# Reading a nanobody interface on a UPF0102 protein

The nanobody covers a surface made of a helix, a neighbouring strand and a proline-rich stretch near the N-terminus of its target, UPF0102 protein R6G80_04585 from Actinotignum urinale. Every structure and outcome here is a computed prediction, not a laboratory measurement.

Target: MSTLPPIPPAPRDVGKWGEDIAGEYLESQGYTILERNWRDGRHGELDFICDAPGHDTGVAVEVKTRRAFSSVPAYGAISRKKLHRIRQLYAQWLNEHPSRRSVKNVCIDALTLDVSPSGWLHLYHMRNVS

Starting nanobody: QVQLVESGGGLVQAGDSLRLSCAASGRQGGIIMIAWFRQAPGKEREFVAAILWRSGPAYYADSVRGRFTISKDNAKNTVNLRMNSLKSEDTAIYYCAAIGLEPDDDNDELFARYYWGQGTQVTVSS

The predicted pose of the binder on its target:
């Protein structure tokens, strides 16, 4: 049992805090982060673009952070509309980076981070939600 | 398992500076964050500062922001807490904690696990 996990003192920054933790987690798992918060003008933003360990798979990672007890599953589905948007953005990124076309696989992952009121950190890494 | 040993505590006067160190040894591959907590007599353990193990962003409690600095020495596998402008209310046992993400029953689910040092006393006299 733990009742004293660290939550950042500025709760309004939970989203940025969650993205920082997500990046740290991805690197700890052997991912190479190629982009963070990559924007295609006004068309949208990708949270992370990575190479997975082994470098055969390119991955767009969508991060969601929540600060509450949740009766809703921590790994709630990304909407079809959001997935389509992510695919379009990733395709545009690949067009701008032709050296990345040698990657054998491309997928979308979801990372959900829950921070409970007691300060527990729970991370769910759903691979290949596309 | 990661093991943590704190050092650098002591008795100082208000206004002084002090540097705490947290030396990490053992298995460190799952660590995402090192944090300092403190506990004054009769009070609950409270967050002081944290730093991400690889990437380096740091986070501070409001009560120490601007006075304390957390940093990591990669060569020595230590995390340091430089405490400036110390006040009597900073008197506490300071604990180093490592936070790792470890799977429970589902390979896709990871939970924070905390690994605590034994603590080091900081006493600030007025």
């Amino acid at each position: 049992m733990s009742t004293l996990p660290p939550i950042p003192p500025a709760p309004r920054d939970v989203g940025k805090w969650g993205e920082d933790i997500a990046g740290e987690y991805l690197e700890s798992q052997g991912y190479t982060i190629l982009e963070r918060n990559w924007r295609d003008g006004r068309h949208g933003e990708l949270d992370f673009i990575c190479d997975a360990p082994g470098h055969d798979t390119g991955v767009a990672v969508e991060v969601k952070t929540r600060r509450a007890f949740s009766s809703v599953p921590a790994y709630g589905a990304i909407s079809r509309k959001k997935l389509h948007r992510i695919r379009q953005l990733y395709a545009q990124w690949l067009n701008e980076h032709p050296s990345r076309r040698s990657v054998k696989n491309v997928c979308i992952d979801a990372l959900t981070l829950d921070v409970s009121p007691s300060g527990w950190l729970h991370l769910y890494h759903m691979r290949n939600v596309s | 398992q990661v093991q943590l040993v704190e050092s650098g505590g002591g008795l100082v006067q208000a206004g002084d500076s002090l540097r705490l160190s947290c030396a990490a040894s053992g298995r460190q591959g799952g660590i995402i964050m090192i944090a300092w907590f403190r506990q004054a007599p009769g009070k609950e353990r409270e967050f002081v500062a944290a730093i991400l193990w690889r990437s380096g962003p740091a986070y501070y409690a409001d009560s120490v922001r601007g006075r304390f600095t957390i940093s990591k020495d990669n060569a020595k596998n230590t995390v340091n807490l430089r405490m400036n402008s110390l006040k009597s209310e900073d008197t506490a046992i300071y604990y180093c904690a490592a936070i790792g993400l470890e799977p429970d029953d589902d390979n896709d689910e990871l939970f924070a696990r905390y690994y605590w040092g034994q603590g080091t006393q900081v006493t600030v006299s007025s």

Numbering is sequential along each chain rather than by an antibody scheme. Each variant changes the template, meaning the best design so far. Changed residues are always the binder's, and the partners they touch are the target's.

## 1. L52M/L110W

Leu52 in CDR2 lies against the target's Asp20 and Glu24. Leu110 in CDR3 touches Tyr25 and pairs backbones with Leu123. How does L52M/L110W affect recognition?

Result: Predicted recognition improves, and this variant becomes the template. Met52 adds Ile21 to its contacts. Trp110 keeps the backbone pairing, hydrogen-bonds to Tyr25 and rests against Gln29 and Leu123. Fuller coverage of the helix probably helps, though neither change is tested alone.

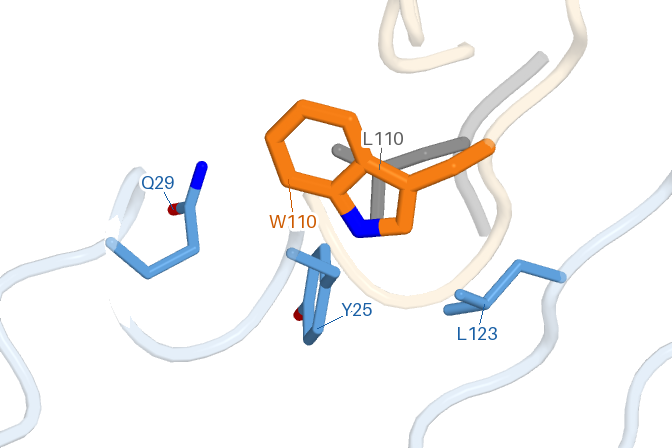
L110W beside target Tyr25, Gln29 and Leu123, with the old side chain gray, the new one orange and target residues blue. Throughout, dashed lines are the polar contacts of just the one model drawn; a bond that most other predictions lack is treated as absent in the text.

## 2. Y59H/D108Y

Tyr59 in CDR2 touches the target's Pro11 and Trp17 and hydrogen-bonds to Asp20. Asp108 in CDR3 touches Tyr124, pairs backbones with His125 and forms a salt bridge with Arg127. What does Y59H/D108Y do to binding?

Result: It impairs predicted binding. His59 retains only Trp17, and Tyr108 only the backbone pairing. The shorter histidine may fail to reach Asp20, but either change could contribute.

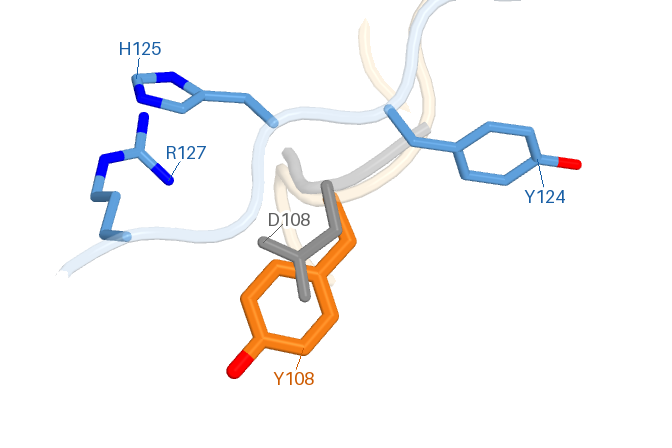
D108Y with target Tyr124, His125 and Arg127.

## 3. G29V/G56R

Gly29 in CDR1 grazes the target's Ser28, while Gly56 in CDR2 has no lasting partner. Does G29V/G56R bind better or worse than the template?

Result: Neither; the prediction is about the same, and the template stays. Val29 only brushes Ser28, and Arg56 only brushes Glu24. Both positions seem too peripheral to matter much.

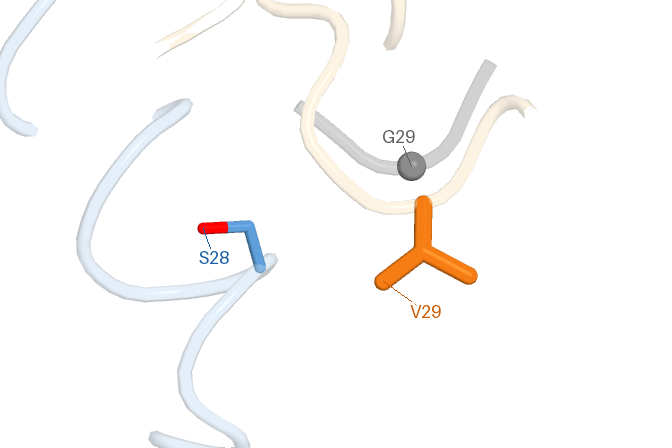
G29V near target Ser28.

## 4. D108M/F111M

Asp108 engages the target's Tyr124, His125 and Arg127, and Phe111 in CDR3 leans on His122. With D108M/F111M, does binding go down?

Result: No, predicted binding holds steady, and the template is kept. Met111 still meets His122. Met108 retains only the backbone pairing, while binder Asn107 gains a backbone hydrogen bond to Arg127. The salt bridge appears dispensable.

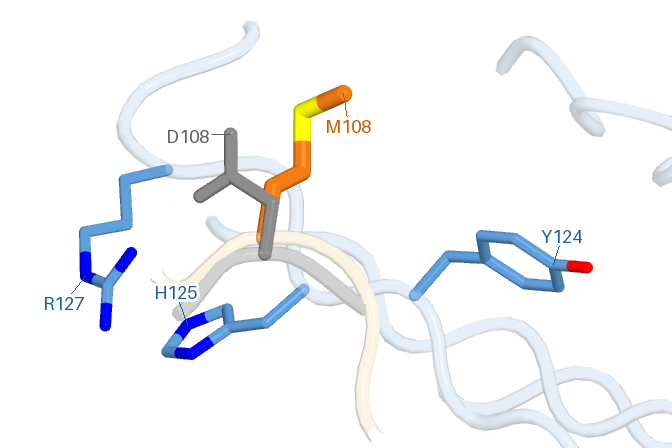
D108M with target Tyr124, His125 and Arg127.

## 5. M52G/Y114M

Met52 covers the target's Asp20, Ile21 and Glu24. Tyr114 in CDR3 touches Pro6 and Ile7, hydrogen-bonding to the latter's backbone. Does M52G/Y114M hurt binding?

Result: Yes, it hurts predicted binding. Gly52 scarcely reaches Glu24, and Met114 touches only Pro5. Binder Ser55 also loses a hydrogen bond to Glu24, although Trp53 gains one through its backbone. Lost packing at either changed site could explain the drop.

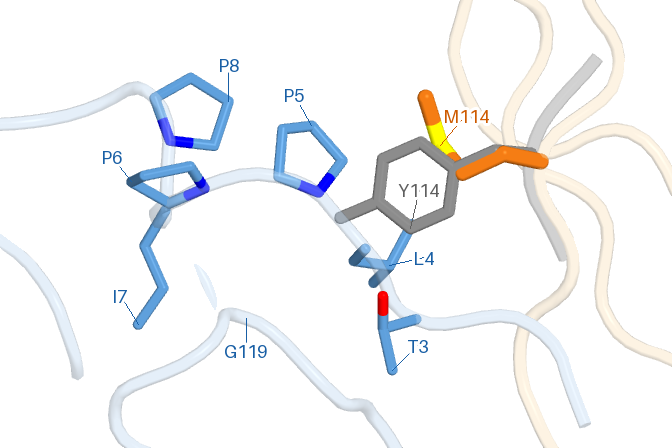
Y114M beside target Pro5, Pro6 and Ile7.

## 6. G29V/G56L

Gly29 sits at the fringe of the target's Ser28, and Gly56 is free of stable contacts. How does G29V/G56L affect recognition?

Result: Predicted recognition looks essentially the same, so the template stands. Neither new side chain settles against the target, which may explain why the extra hydrophobic bulk earns nothing.

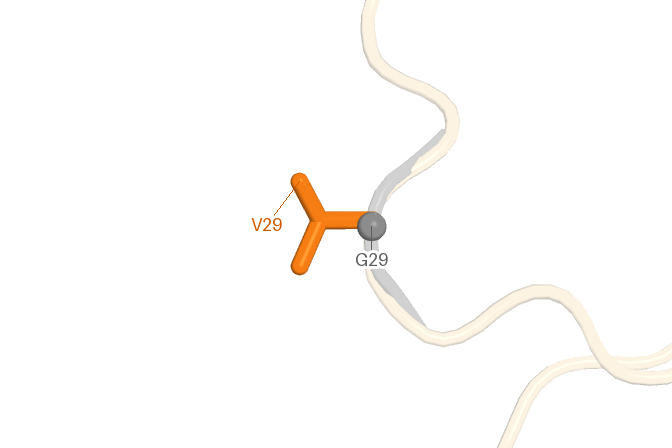
G29V, with no target residue close enough to be drawn.

## 7. A35W/A50M

Neither Ala35 in CDR1 nor Ala50 in CDR2 makes sustained contact with the target. What does A35W/A50M do to binding?

Result: Modelled binding weakens. Trp35 reaches the target's Pro5 and Ile7 and hydrogen-bonds to the Pro6 backbone, while Met50 meets Pro8. However, binder Pro57 loses Asp20 and Tyr59 loses Trp17. The added bulk may disturb CDR2's fit on the helix.

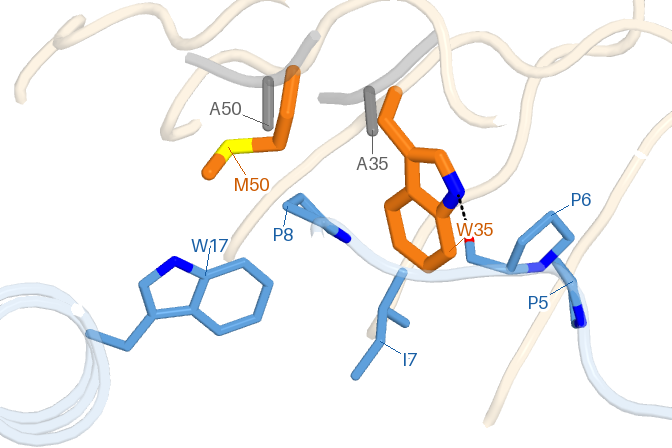
A35W/A50M with target Pro5, Pro6, Ile7, Pro8 and Trp17.

## 8. P57V/E109D

Pro57 in CDR2 rests on the target's Asp20, and Glu109 in CDR3 lies against His122 and Tyr124. Is P57V/E109D a better or worse binder than the template?

Result: Better; predicted binding improves, and this becomes the template. Val57 only skims Lys16 and Asp20. Asp109 keeps Tyr124 and hydrogen-bonds to Tyr75 and His122. The shorter acid plausibly positions its carboxylate better, though the valine may contribute too.

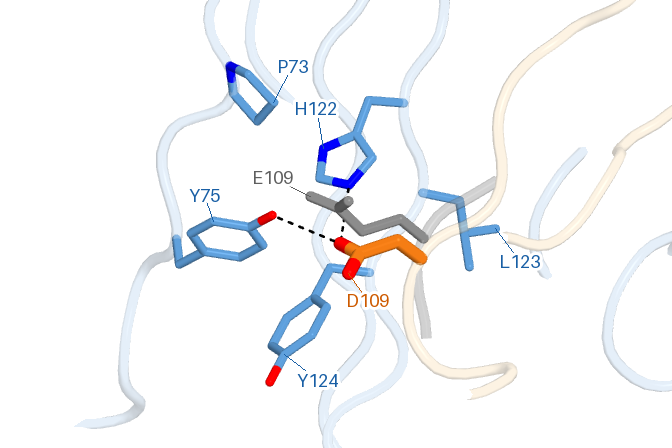
E109D with target Tyr75, His122 and Tyr124.

## 9. M33E/F111I

Met33 in CDR1 touches the target's Ile21, and Phe111 now spans Trp120 and His122. With M33E/F111I, does binding go down?

Result: Yes, it is predicted to drop. Glu33 trades Ile21 for a hydrogen bond to Trp17, and Ile111 loses Trp120. A charge beside a hydrophobic patch and a shorter, branched side chain on the strand could each be costly.

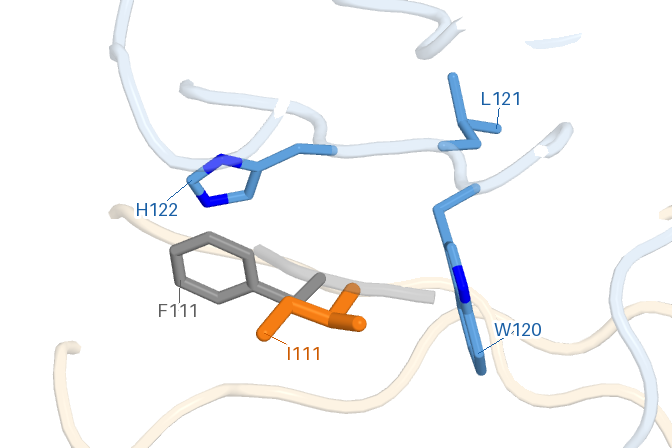
F111I with target Trp120, Leu121 and His122.

## 10. M33E/D108G

Met33 lies against the target's Ile21, while Asp108 meets Tyr124, His125 and Arg127. Does M33E/D108G hurt binding?

Result: Yes, computed binding falls. Glu33 again swaps Ile21 for Trp17, and Gly108 keeps only the backbone pairing. Since variant 4 tolerates losing the same Asp108 contacts, the glutamate is the likelier cause.

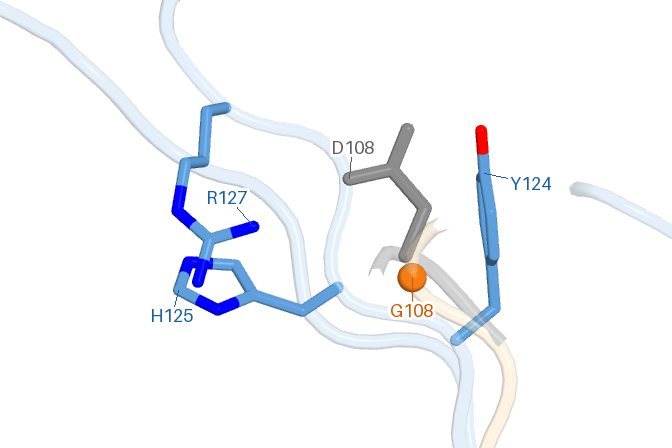
D108G with target Tyr124, His125 and Arg127.

## 11. R54F/Y59G

Arg54 in CDR2 lies along the target's Glu24, Glu27 and Ser28, holding Glu24 by a salt bridge and a backbone hydrogen bond. Tyr59 now touches Pro8 and Trp17 and hydrogen-bonds to Lys16 and Asp20. How does R54F/Y59G affect recognition?

Result: Predicted recognition suffers. Phe54 preserves everything but the salt bridge, whereas Gly59 loses hold of the target. Binder Met33 also leaves Ile21. Losing the charge, the tyrosine or both probably loosens the grip on this acidic helix.

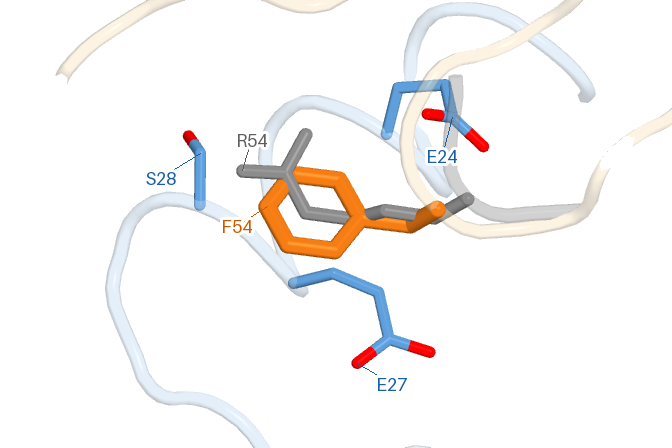
R54F with target Glu24, Glu27 and Ser28.

## 12. Y59V/Y114M

Tyr59 engages the target's Pro8, Lys16, Trp17 and Asp20. Tyr114 now touches Pro6 and Gly119, hydrogen-bonding to the glycine's backbone. What does Y59V/Y114M do to binding?

Result: It lowers predicted binding. Val59 finds no stable partner, and Met114 touches Pro5 and Pro6 without a hydrogen bond. Neither offers tyrosine's combination of ring and hydroxyl, a likely reason for the loss.

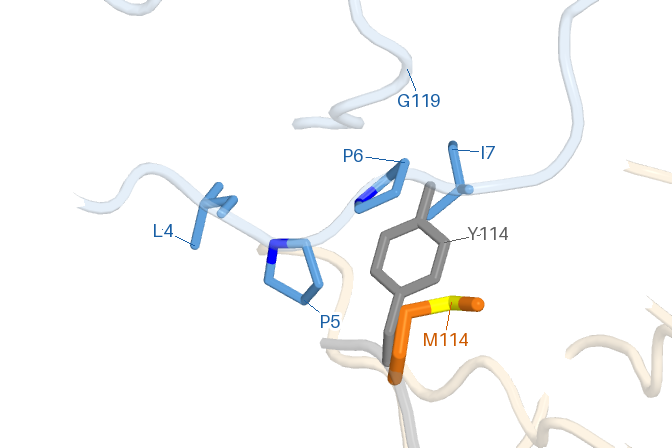
Y114M with target Pro5, Pro6 and Gly119.

## 13. I99F/F111I

Ile99 in CDR3 has no consistent target contact, while Phe111 covers Trp120 and His122. Does I99F/F111I bind better or worse than the template?

Result: Worse; expected binding drops. Phe99 reaches the target's Ile7 and Leu121, but Ile111 merely brushes Leu121 and His122. Isoleucine may cover this strand poorly, though crowding by Phe99 remains possible.

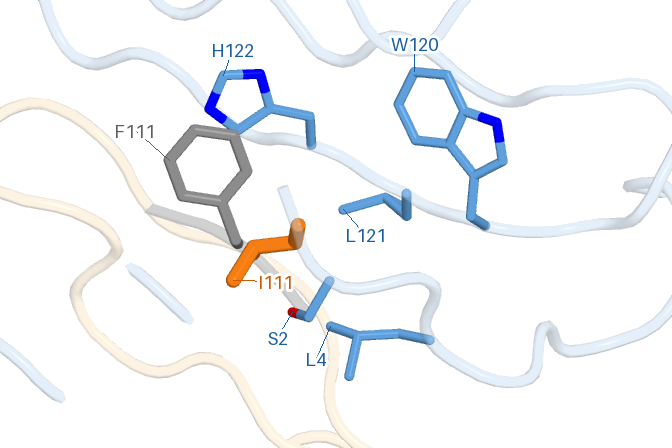
F111I near target Trp120, Leu121 and His122.

## 14. I32R/N107A

Ile32 in CDR1 nestles against the target's Ile21 and Glu24, and Asn107 in CDR3 lightly touches Tyr25 and Arg127. With I32R/N107A, does binding go down?

Result: Yes, predicted binding falls sharply. The binder cannot be placed reliably, so new contacts cannot be read. A long, charged arginine may not fit the isoleucine's site, but the alanine's role is unresolved.

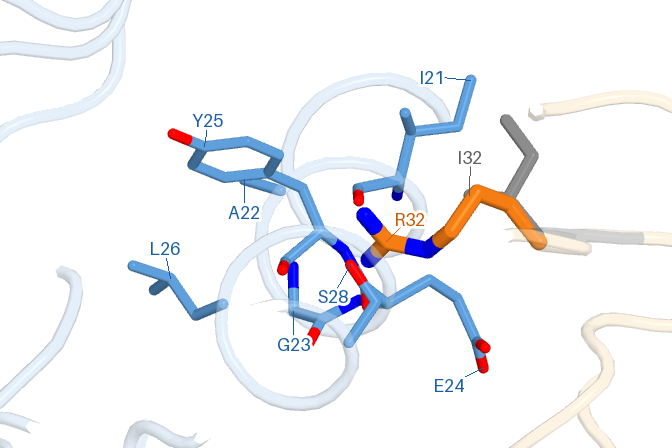
I32R laid onto the template's pose, near target Ile21, Glu24 and Tyr25.

## 15. Y59K/Y114R

Tyr59 contacts the target's Pro8, Lys16, Trp17 and Asp20, and Tyr114 contacts Pro6 and Gly119. Does Y59K/Y114R hurt binding?

Result: Yes, modelled binding declines. Lys59 keeps Trp17 and forms a salt bridge with Asp20. Arg114 hydrogen-bonds to Thr3 and the Gly119 backbone. Both lose their proline contacts, suggesting that the new polar bonds cannot replace aromatic packing.

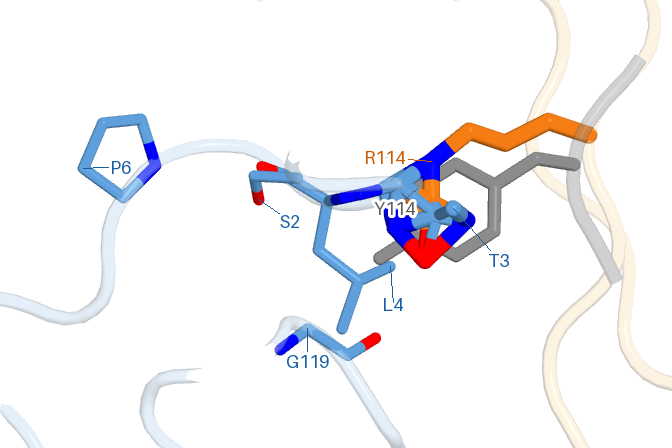
Y114R with target Thr3, Pro6 and Gly119.

## 16. S55A/D108G

Ser55 in CDR2 hydrogen-bonds to the target's Glu24 through its backbone, and Asp108 meets Tyr124, His125 and Arg127. How does S55A/D108G affect recognition?

Result: Predicted recognition is essentially unchanged, and the template stays. The backbone bonds to Glu24 and His125 survive, so these side chains seem to matter little. This further implicates M33E in variant 10.

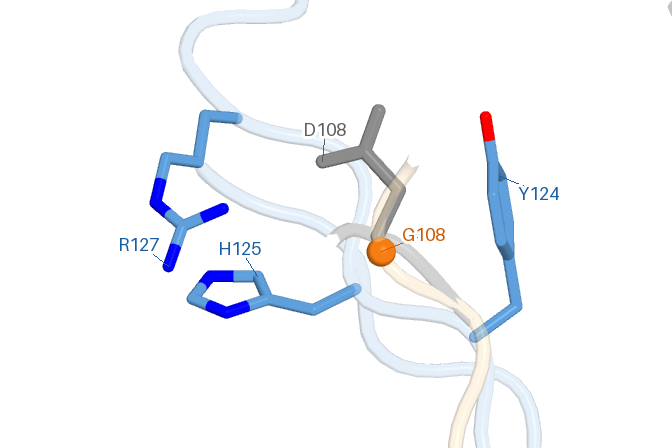
D108G beside target Tyr124, His125 and Arg127.

## The best design

Variant 8 is best overall, carrying L52M, P57V, E109D and L110W. Its interface is confidently modelled, and it is predicted to bind better than the start.

Final nanobody: QVQLVESGGGLVQAGDSLRLSCAASGRQGGIIMIAWFRQAPGKEREFVAAIMWRSGVAYYADSVRGRFTISKDNAKNTVNLRMNSLKSEDTAIYYCAAIGLEPDDDNDDWFARYYWGQGTQVTVSS

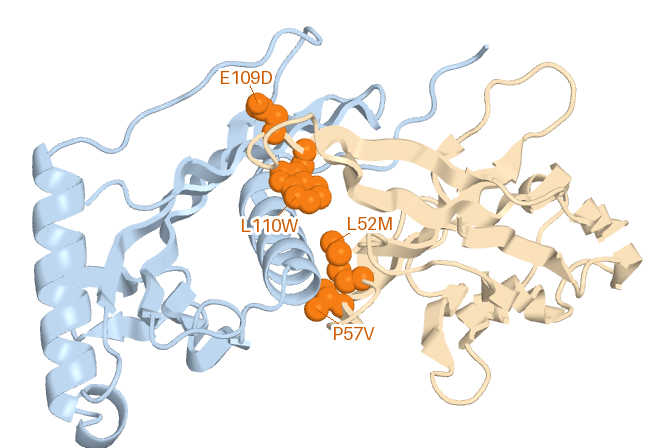
The final complex, with the target pale blue, the binder pale orange and side chains that differ from the start as orange spheres.

## What the predictions favor

Because changes come in pairs, preferences at single positions are inferences.

On the target's helix, the predictions favor hydrophobic side chains around Ile21, supplied by binder Ile32, Met33 and Met52. Binder Arg54 complements Glu24, and Tyr59 offers a ring for Trp17 and a hydroxyl for Lys16 and Asp20.

Along the target's strand, they favor backbone pairing through binder positions 108, 110 and 112. Asp109 supplies a short acid for Tyr75 and His122, Trp110 bridges strand and helix, and Tyr114 links Pro6 with Gly119. Phenylalanine suits position 111, where methionine also appears tolerated.

Binder positions 29, 55, 56 and 108 look permissive. The predictions argue against charge at 32 or 33, glycine at 52, isoleucine at 111, added bulk at 35 and 50 together, and replacing the tyrosines at 59 and 114.